# Nanobody design against an Acetobacter LuxR-type domain

The target is an HTH luxR-type domain-containing protein from Acetobacter, and the sequence used here may be just one domain of it.

Target sequence: MTPSVRFPRQAKISCLLTEGLSIKEAALKMGISEGTARQMVKEIFARLEINSQNKLISFVKSVNFIC

The binder is a nanobody (VHH) of 126 residues, with this starting sequence: QVQLQESGGGLVQAGGSLRLSCAASERGVILAQRGWFRQGPGKEREFAAAIKLPSGTAYYADSVKGRFTISRDNDKNTVYLQMNSLKPDDTAVYYCAAATTALSYSQLTPANFEYWGQGTQVTVSS

Backbone model:
């Protein structure tokens, strides 16, 4: 899989979390395992140099990201 | 898909000021780094300023430090470059750029930025 396919999925899970879904609920909606979803969130945290879901949600809201 | 739009370039007298803006729209990609590069006549494209997101940590090339300020609008996905005390040597095409990875100071090179605006001309007359 190319980076462009992986990045859209990271953006999608970030949007679902911002809507209020848990990681487990987001995984179900995306058709992936909870473990895969948790790894994706860990990778997003590393990319943004953040350490919490609340910081991710705050950031997504601050940039008016197009979900 | 990422689109970056620069604005605010123009002609200004030495000692004057300009504020450049870079509005971003991204879908399917989260950006972690925004920056400004510039290319003067006969020169290579060079780093001017960058800001990490979401932290807001800012970095500057030595040639602009103390004169330029990079900032981010809390209400918009827009990054600004306030350029004060402009000199003729600041004449260049200014490009906004973005990356999906937060970059350290030594990594602030054109090769590490994935997305680019079209450029805006800044001309500083004596």
């Amino acid at each position: 899989m190319t980076p462009s396919v992986r990045f859209p999925r990271q953006a999608k899970i970030s949007c679902l979390l911002t809507e209020g879904l848990s990681i487990k609920e987001a995984a179900l909606k995306m058709g992936i395992s909870e473990g895969t979803a948790r790894q994706m969130v860990k990778e997003i945290f590393a990319r943004l140099e953040i350490n919490s879901q609340n910081k991710l949600i705050s950031f997504v809201k601050s940039v008016n990201f197009i979900c | 898909q990422v689109q970056l739009q620069e604005s605010g370039g123009g002609l200004v007298q030495a000692g004057g000021s300009l504020r450049l803006s870079c509005a971003a729209s991204e879908r399917g990609v989260i950006l972690a780094q925004r920056g400004w590069f510039r290319q003067g006549p006969g020169k290579e494209r060079e780093f001017a300023a960058a800001i990490k997101l979401p932290s807001g940590t800012a970095y500057y090339a030595d040639s602009v430090k103390g004169r330029f300020t990079i900032s981010r609008d809390n209400d918009k996905n827009t990054v600004y470059l306030q350029m004060n005390s402009l000199k003729p040597d600041d004449t260049a095409v200014y490009y906004c750029a973005a990356a999906t990875t937060a970059l350290s100071y030594s990594q602030l090179t054109p090769a590490n930025f994935e997305y680019w605006g079209q450029g805006t001309q800044v001309t500083v007359s004596s």

The site on the target takes in Phe7, Pro8, Ala11, Ser14, Arg47, Leu48, Phe59, Val60, Ser62 and Val63 in helices, and Glu49, Ile50, Asn64 and Phe65 in loops. Residues are numbered sequentially along each chain, without an antibody numbering scheme.

All structures here are models, and every statement about binding is a prediction drawn from them, not a measurement. Each step makes one or more substitutions in the best design so far and is compared with that design.

Step 1. Y105P leaves computed binding essentially unchanged. Position 105 is in the binder's CDR3, and neither the tyrosine nor the proline makes steady contact with the target. Losing an aromatic ring and constraining the backbone here appear to matter little to the interface. The starting design remains the best so far.

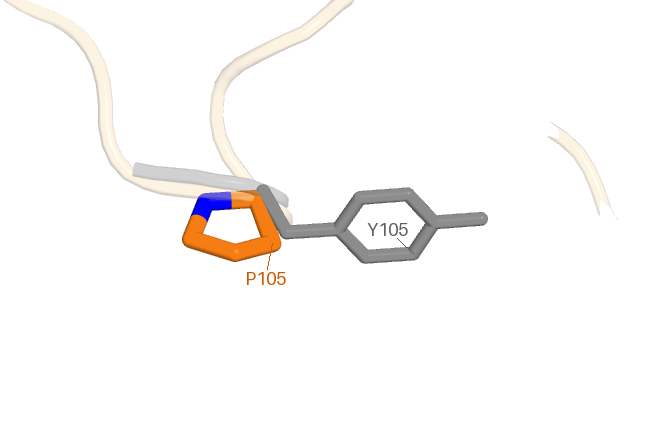
Y105P, with no target residue near enough to draw; in the close-ups the old side chain is gray, the new one orange and target residues blue. In every panel, a dashed line is a polar contact in that particular model; the text counts only contacts that most of the models share.

Step 2. A99S gives a much better predicted binder and is carried forward. This CDR3 residue has no lasting contact with the target as either alanine or serine, but contacts shift elsewhere. In CDR1, Val29 now packs against the target's Phe7, and Ala32 against its Leu48. In the framework, Asn74 comes to rest on target Ser62, while Arg72 loses its hydrogen bond to Ser62 and Asn77 leaves target Val63. The added hydroxyl probably acts indirectly, perhaps by settling the loops so that CDR1 covers more of the target's nonpolar surface.

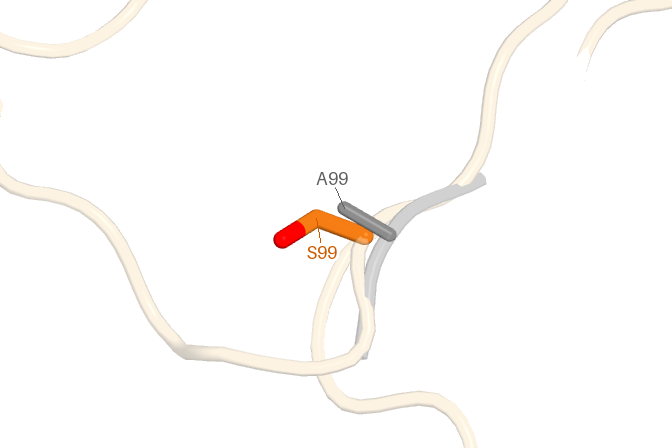
A99S, with no target residue close enough to be shown.

Step 3. With L31I+K52N, computed binding goes down, and neither substitution is kept. Leu31 in CDR1 grazes the target's Leu48 and Phe59, whereas isoleucine grazes only Phe59. Lys52 in CDR2 forms a salt bridge with target Glu49, and the shorter, neutral asparagine has no steady contact at all. Target Leu48 also loses the binder's Pro54 as a partner and gains Ala102. The missing charge pair is a plausible cost, but this step cannot separate it from the change at position 31.

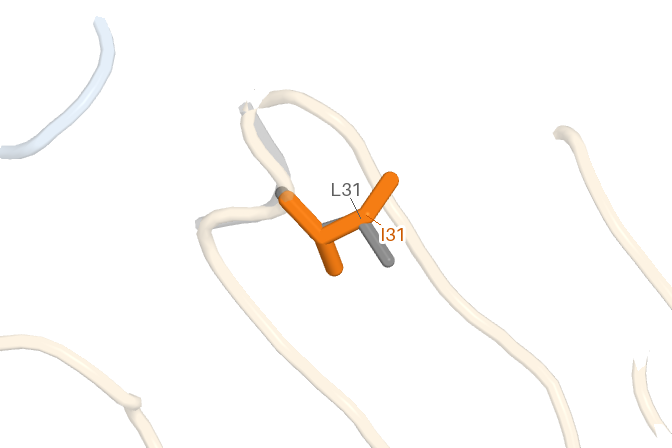
L31I, which has no target residue within drawing range.

Step 4. A32P+L53Q is predicted to destabilize the complex severely and is dropped. Ala32 in CDR1 lies against target Leu48, but proline lies against Arg47 instead. In CDR2, glutamine still meets target Phe59, though it offers the ring a polar amide where Leu53 offered hydrocarbon. The binder's Val29 comes off Phe7, Ile30 comes off Phe59, and Ala102 loses its backbone-to-backbone hydrogen bond with target Arg47. Framework Asn77 gains packing and a hydrogen bond at target Val63, evidently too little to compensate. The pattern suggests displaced loops, for which either substitution could be responsible.

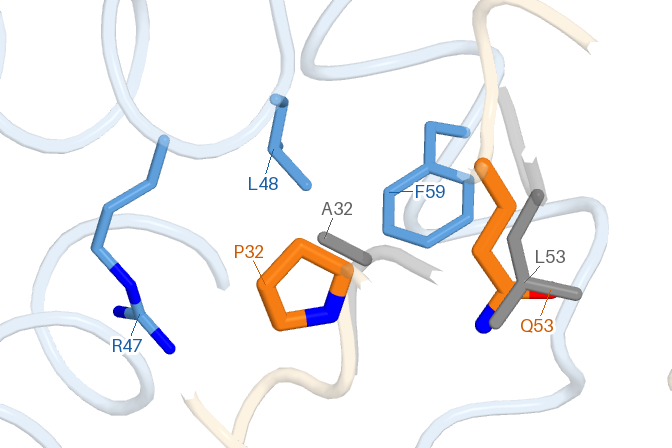
A32P+L53Q with the target's Arg47, Leu48 and Phe59.

Step 5. R34M+T100V raises computed binding, and the pair joins A99S in the best design so far. Position 34 in CDR1 stays clear of the target as both arginine and methionine. In CDR3, Val100 does what Thr100 did, packing against target Phe7 and hydrogen bonding through its backbone to Arg47. Framework Arg72 regains its hydrogen bond to target Ser62 as Asn74 lets go of that residue. Valine is close to threonine in shape but has a methyl in place of the hydroxyl, which should suit an aromatic neighbor. Removing the charge at position 34 may contribute too, so the gain belongs to the pair.

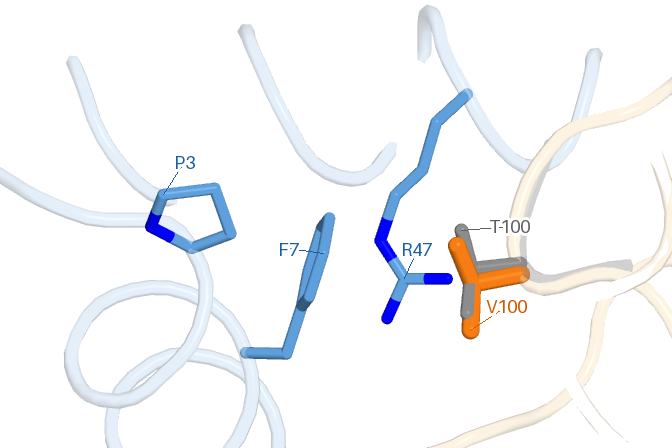
T100V beside target residues Pro3, Phe7 and Arg47.

Step 6. I30P+P54V makes a far poorer predicted binder and is not kept. Ile30 in CDR1 reaches into a hydrophobic patch formed by the target's Ala11, Leu48, Phe59 and Phe65. Proline keeps Leu48, Phe65 and the backbone hydrogen bond to Arg47, but no longer reaches Ala11 or Phe59. In CDR2, Pro54 rests on target Leu48, Ile50 and Phe59, and valine retains Ile50 and Phe59. Framework Lys76 moves onto Phe59, and the bond from Arg72 to Ser62 is lost. A less completely filled patch at position 30 is a likely cause, although the substitutions are not tested separately here.

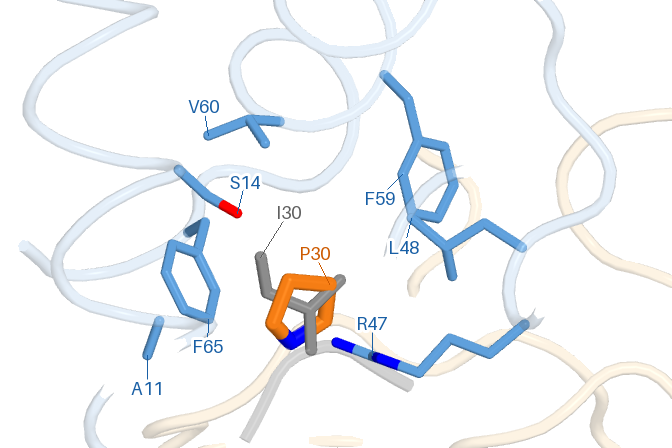
I30P among the target's Ala11, Ser14, Arg47, Leu48, Phe59, Val60 and Phe65.

Step 7. Computed binding goes down with L31V, so Leu31 stays. Both side chains only brush the target's Leu48 and Phe59, and the contacts do not explain the loss. Valine, like the isoleucine of step 3, branches right next to the backbone, which may suit the shape of CDR1 less well than leucine does. The result also means that the loss in step 3 need not come from the salt bridge alone.

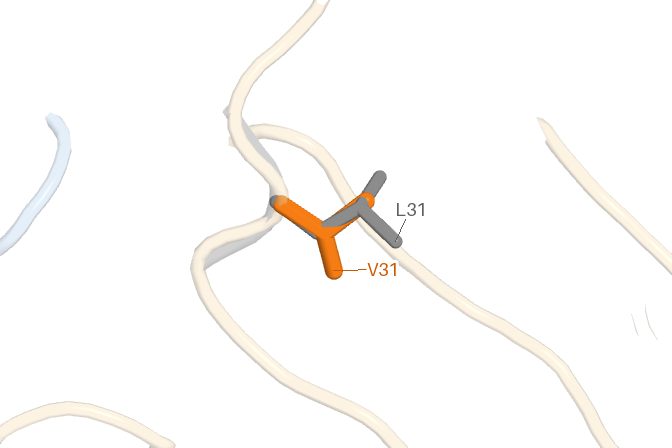
L31V, with no target residue near enough to appear.

Step 8. L53P is predicted to destabilize the complex greatly and is discarded. Proline still touches target Phe59, as leucine does. The losses are in the other loops, where Ala32 leaves target Leu48 and Ala102 gives up its backbone hydrogen bond with Arg47. Proline restricts the backbone and lacks an amide hydrogen, so it may reshape CDR2 and alter how the whole nanobody sits on the site.

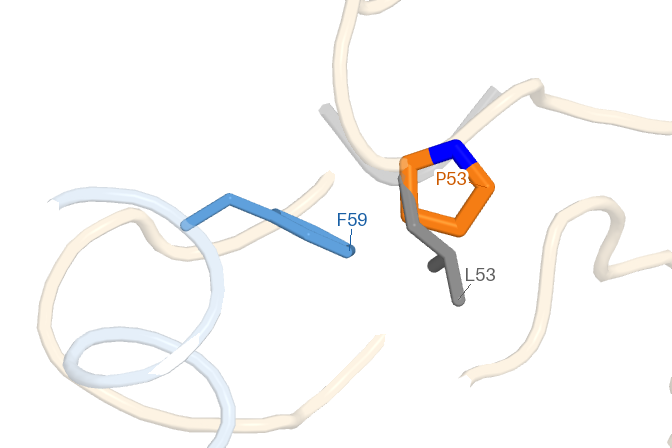
L53P next to the target's Phe59.

Step 9. T101L yields a poorer predicted binder, and Thr101 is retained. The threonine, in CDR3, makes only glancing contact with target Arg47, while leucine packs against it, with no other contact changing. More contact is therefore not necessarily an advantage. A larger, nonpolar side chain may crowd the arginine or shield its charge from water, close to where the binder's backbone hydrogen bonds to it.

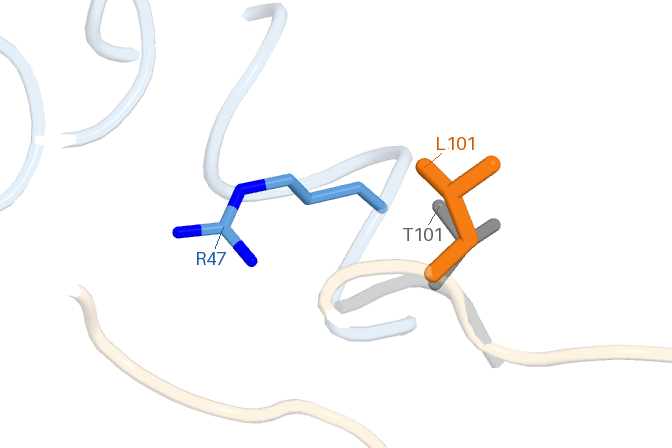
T101L next to the target's Arg47.

Step 10. With L53I+P54M, computed binding falls sharply, and the pair is set aside. Isoleucine keeps the contact between position 53 and target Phe59. Methionine at 54 lies on target Ile50 and Phe59 but lacks proline's contact with Leu48. Elsewhere, Thr101 closes up to target Arg47, and Arg72 loses its bond to Ser62. These modest changes do not account well for so large a drop. Both new residues are hydrophobic, so shape may be the issue, whether the branching of isoleucine or the length of methionine.

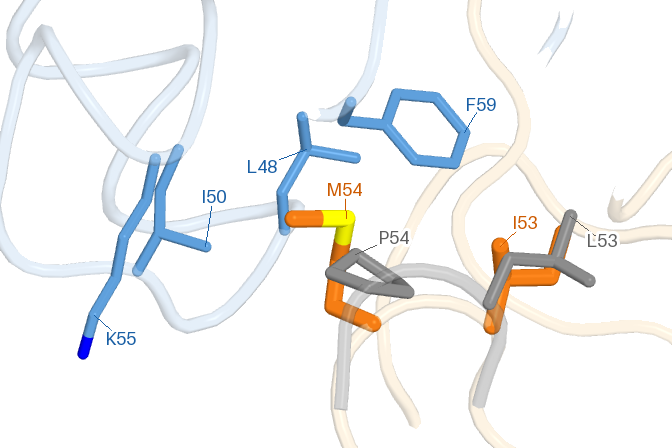
L53I+P54M with target residues Leu48, Ile50, Lys55 and Phe59.

Step 11. A102Y is a much poorer predicted binder and is not carried forward. Ala102 in CDR3 sits against target Glu49 and forms a backbone-to-backbone hydrogen bond with Arg47. Tyrosine keeps the Glu49 contact but loses the hydrogen bond. In CDR1, Ala32 comes away from target Leu48, while Val29 picks up Pro8. The likely reading is that the main chains must approach closely here, and a bulky ring holds them apart.

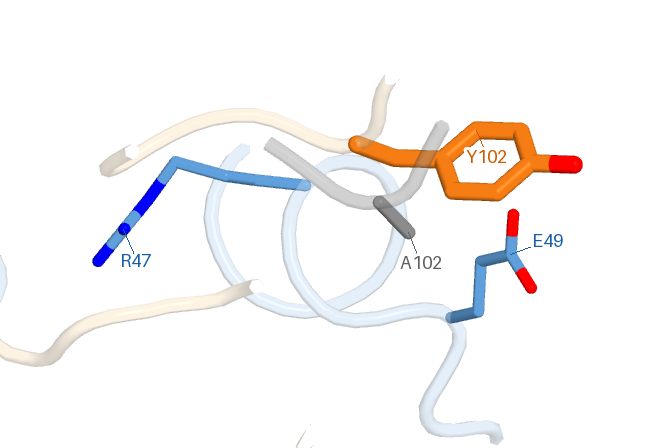
A102Y beside the target's Arg47 and Glu49.

Step 12. T101S makes no real difference to computed binding, and the best design so far keeps its threonine. Serine skims target Arg47 just as threonine does, so the methyl group seems dispensable. Taken with step 9, this suggests that a small polar residue fits position 101 better than a large nonpolar one.

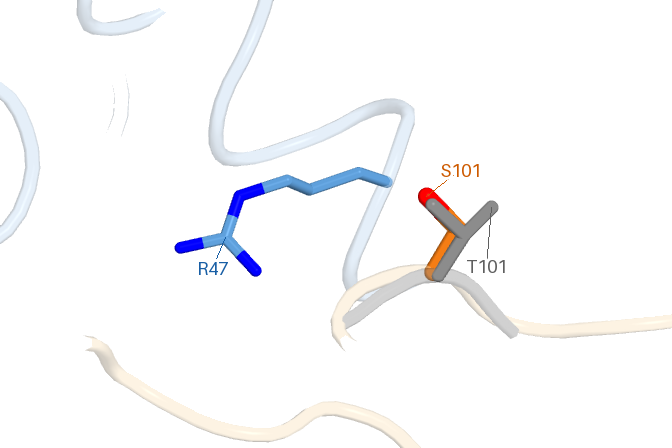
T101S alongside target Arg47.

Step 13. L53M is about as good a predicted binder as the best design so far, which stays as it is. Methionine takes over leucine's packing against target Phe59. Framework Lys76 adds a backbone-to-backbone hydrogen bond with target Ser62, and Thr101 settles onto Arg47, without a net gain. Methionine resembles leucine in size and is likewise nonpolar and unbranched near the backbone. That may be why it is tolerated, whereas the designs with glutamine, proline or isoleucine here fare badly, though only proline is tested alone.

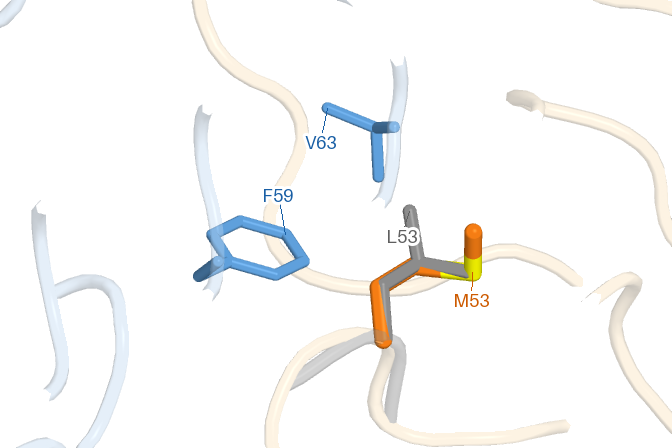
L53M with the target's Phe59 and Val63.

Step 14. V100S is predicted to destabilize the complex, so Val100 stays. Serine keeps both the contact with target Phe7 and the backbone hydrogen bond to Arg47. It is smaller and more polar than valine, however, and presumably covers the ring less effectively. This supports a nonpolar residue at position 100, without showing how much of the gain in step 5 comes from it.

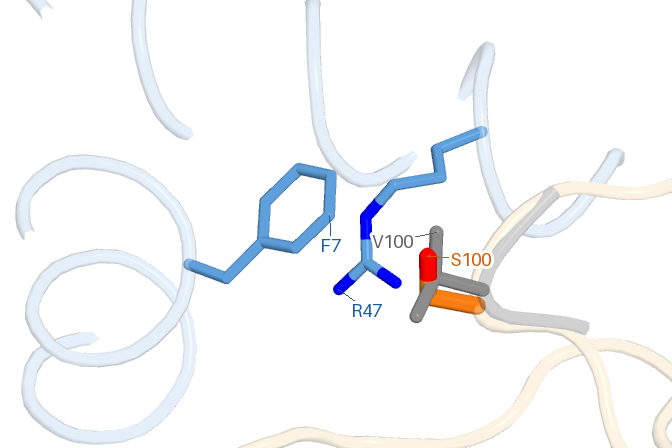
V100S near target residues Phe7 and Arg47.

Step 15. G28T+P54V+T109V gives a better predicted binder and becomes the best design so far. Gly28 in CDR1 lightly touches the target's Phe7, Pro8, Ala11 and Phe65, and threonine does the same except for Phe7. Val54 packs against target Ile50 and Phe59, giving up proline's contact with Leu48. Position 109 in CDR3 has no steady target contact before or after. Around position 28, Arg27 gains hydrogen bonds to the backbone of target Val63 and Asn64, and Val29 adds Pro8. Meanwhile Glu26 leaves target Phe65, and Arg72 loses Ser62. Replacing a flexible glycine may help arrange CDR1, but none of the substitutions can be credited alone. Since valine at 54 is acceptable here, I30P becomes the likelier source of the loss in step 6.

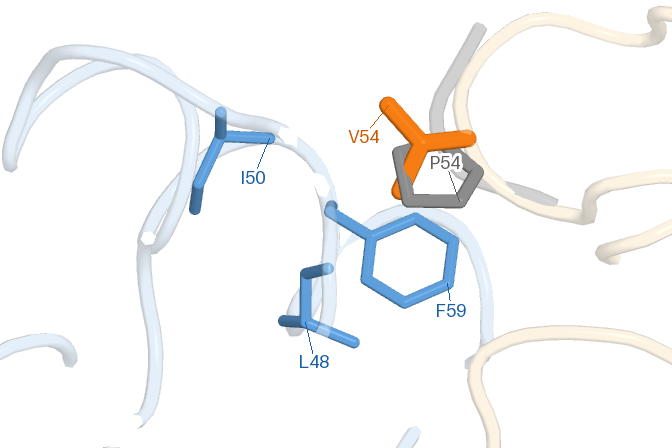
P54V with the target's Leu48, Ile50 and Phe59.

Step 16. L53P+V54P makes computed binding go down steeply and is not kept. Before the change, Leu53 rests on target Phe59, and Val54 on Ile50 and Phe59. Afterward the model cannot place the nanobody with confidence, so no new contacts can be described. Proline at 54 is present in earlier best designs, while proline at 53 is costly by itself in step 8. That points to position 53, possibly made worse by the stiffness of adjacent prolines.

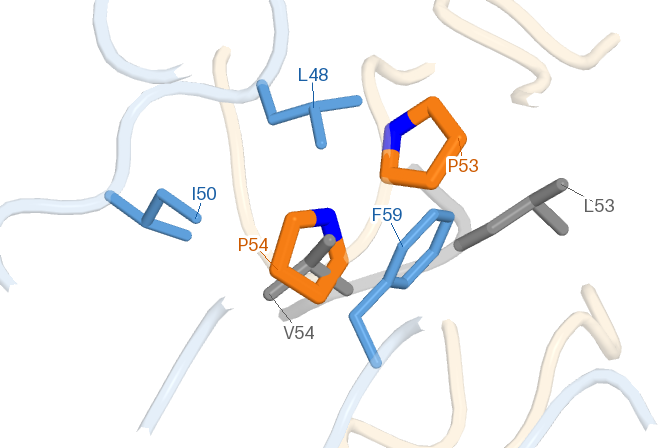
L53P+V54P with target residues Leu48, Ile50 and Phe59.

The best design overall is the one from step 15, carrying G28T+R34M+P54V+A99S+T100V+T109V. It is a far better predicted binder than the starting design, and its interface is modeled with confidence.

Final sequence: QVQLQESGGGLVQAGGSLRLSCAASERTVILAQMGWFRQGPGKEREFAAAIKLVSGTAYYADSVKGRFTISRDNDKNTVYLQMNSLKPDDTAVYYCAASVTALSYSQLVPANFEYWGQGTQVTVSS

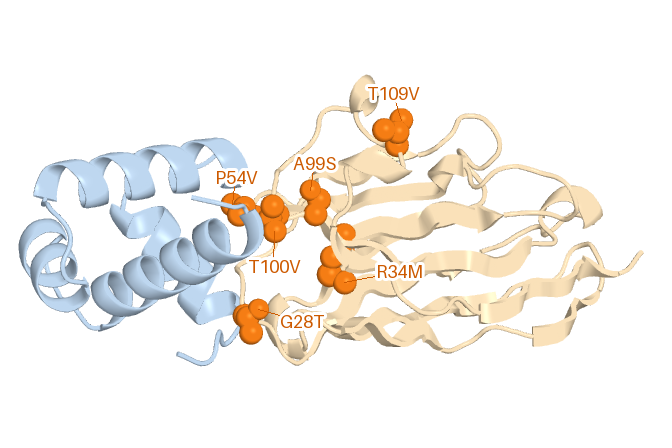
The whole final complex, with the target in pale blue, the binder in pale orange and the side chains that differ from the start as orange spheres.

For this target, the predictions favor well-fitted nonpolar side chains over its hydrophobic surface. The binder's Ile30 is central, spanning target Ala11, Leu48, Phe59 and Phe65. Position 53 meets Phe59 best as leucine or methionine, and position 54 covers Ile50 and Phe59 as proline or valine. Val29 and Val100 cover target Phe7, with valine preferred to serine at 100.

Polar contacts border this core. The binder's backbone at 30, 100 and 102 hydrogen bonds to target Arg47, and the predictions favor small residues nearby: alanine at 102 and threonine or serine at 101. Lys52 supplies a positive charge for target Glu49, though its contribution is not isolated. Arg27 and the framework's Asp75 and Asn77 hydrogen bond along target Val63 and Asn64. Residues with little or no direct contact matter too, with Ser99 and Leu31 both favored.

The predictions argue against proline at 53, bulky side chains at 101 and 102, and valine at 31. Proline at 30 or 32, isoleucine at 31, asparagine at 52, glutamine or isoleucine at 53, and methionine at 54 also call for caution, although each appears only as part of a combination that lowers computed binding.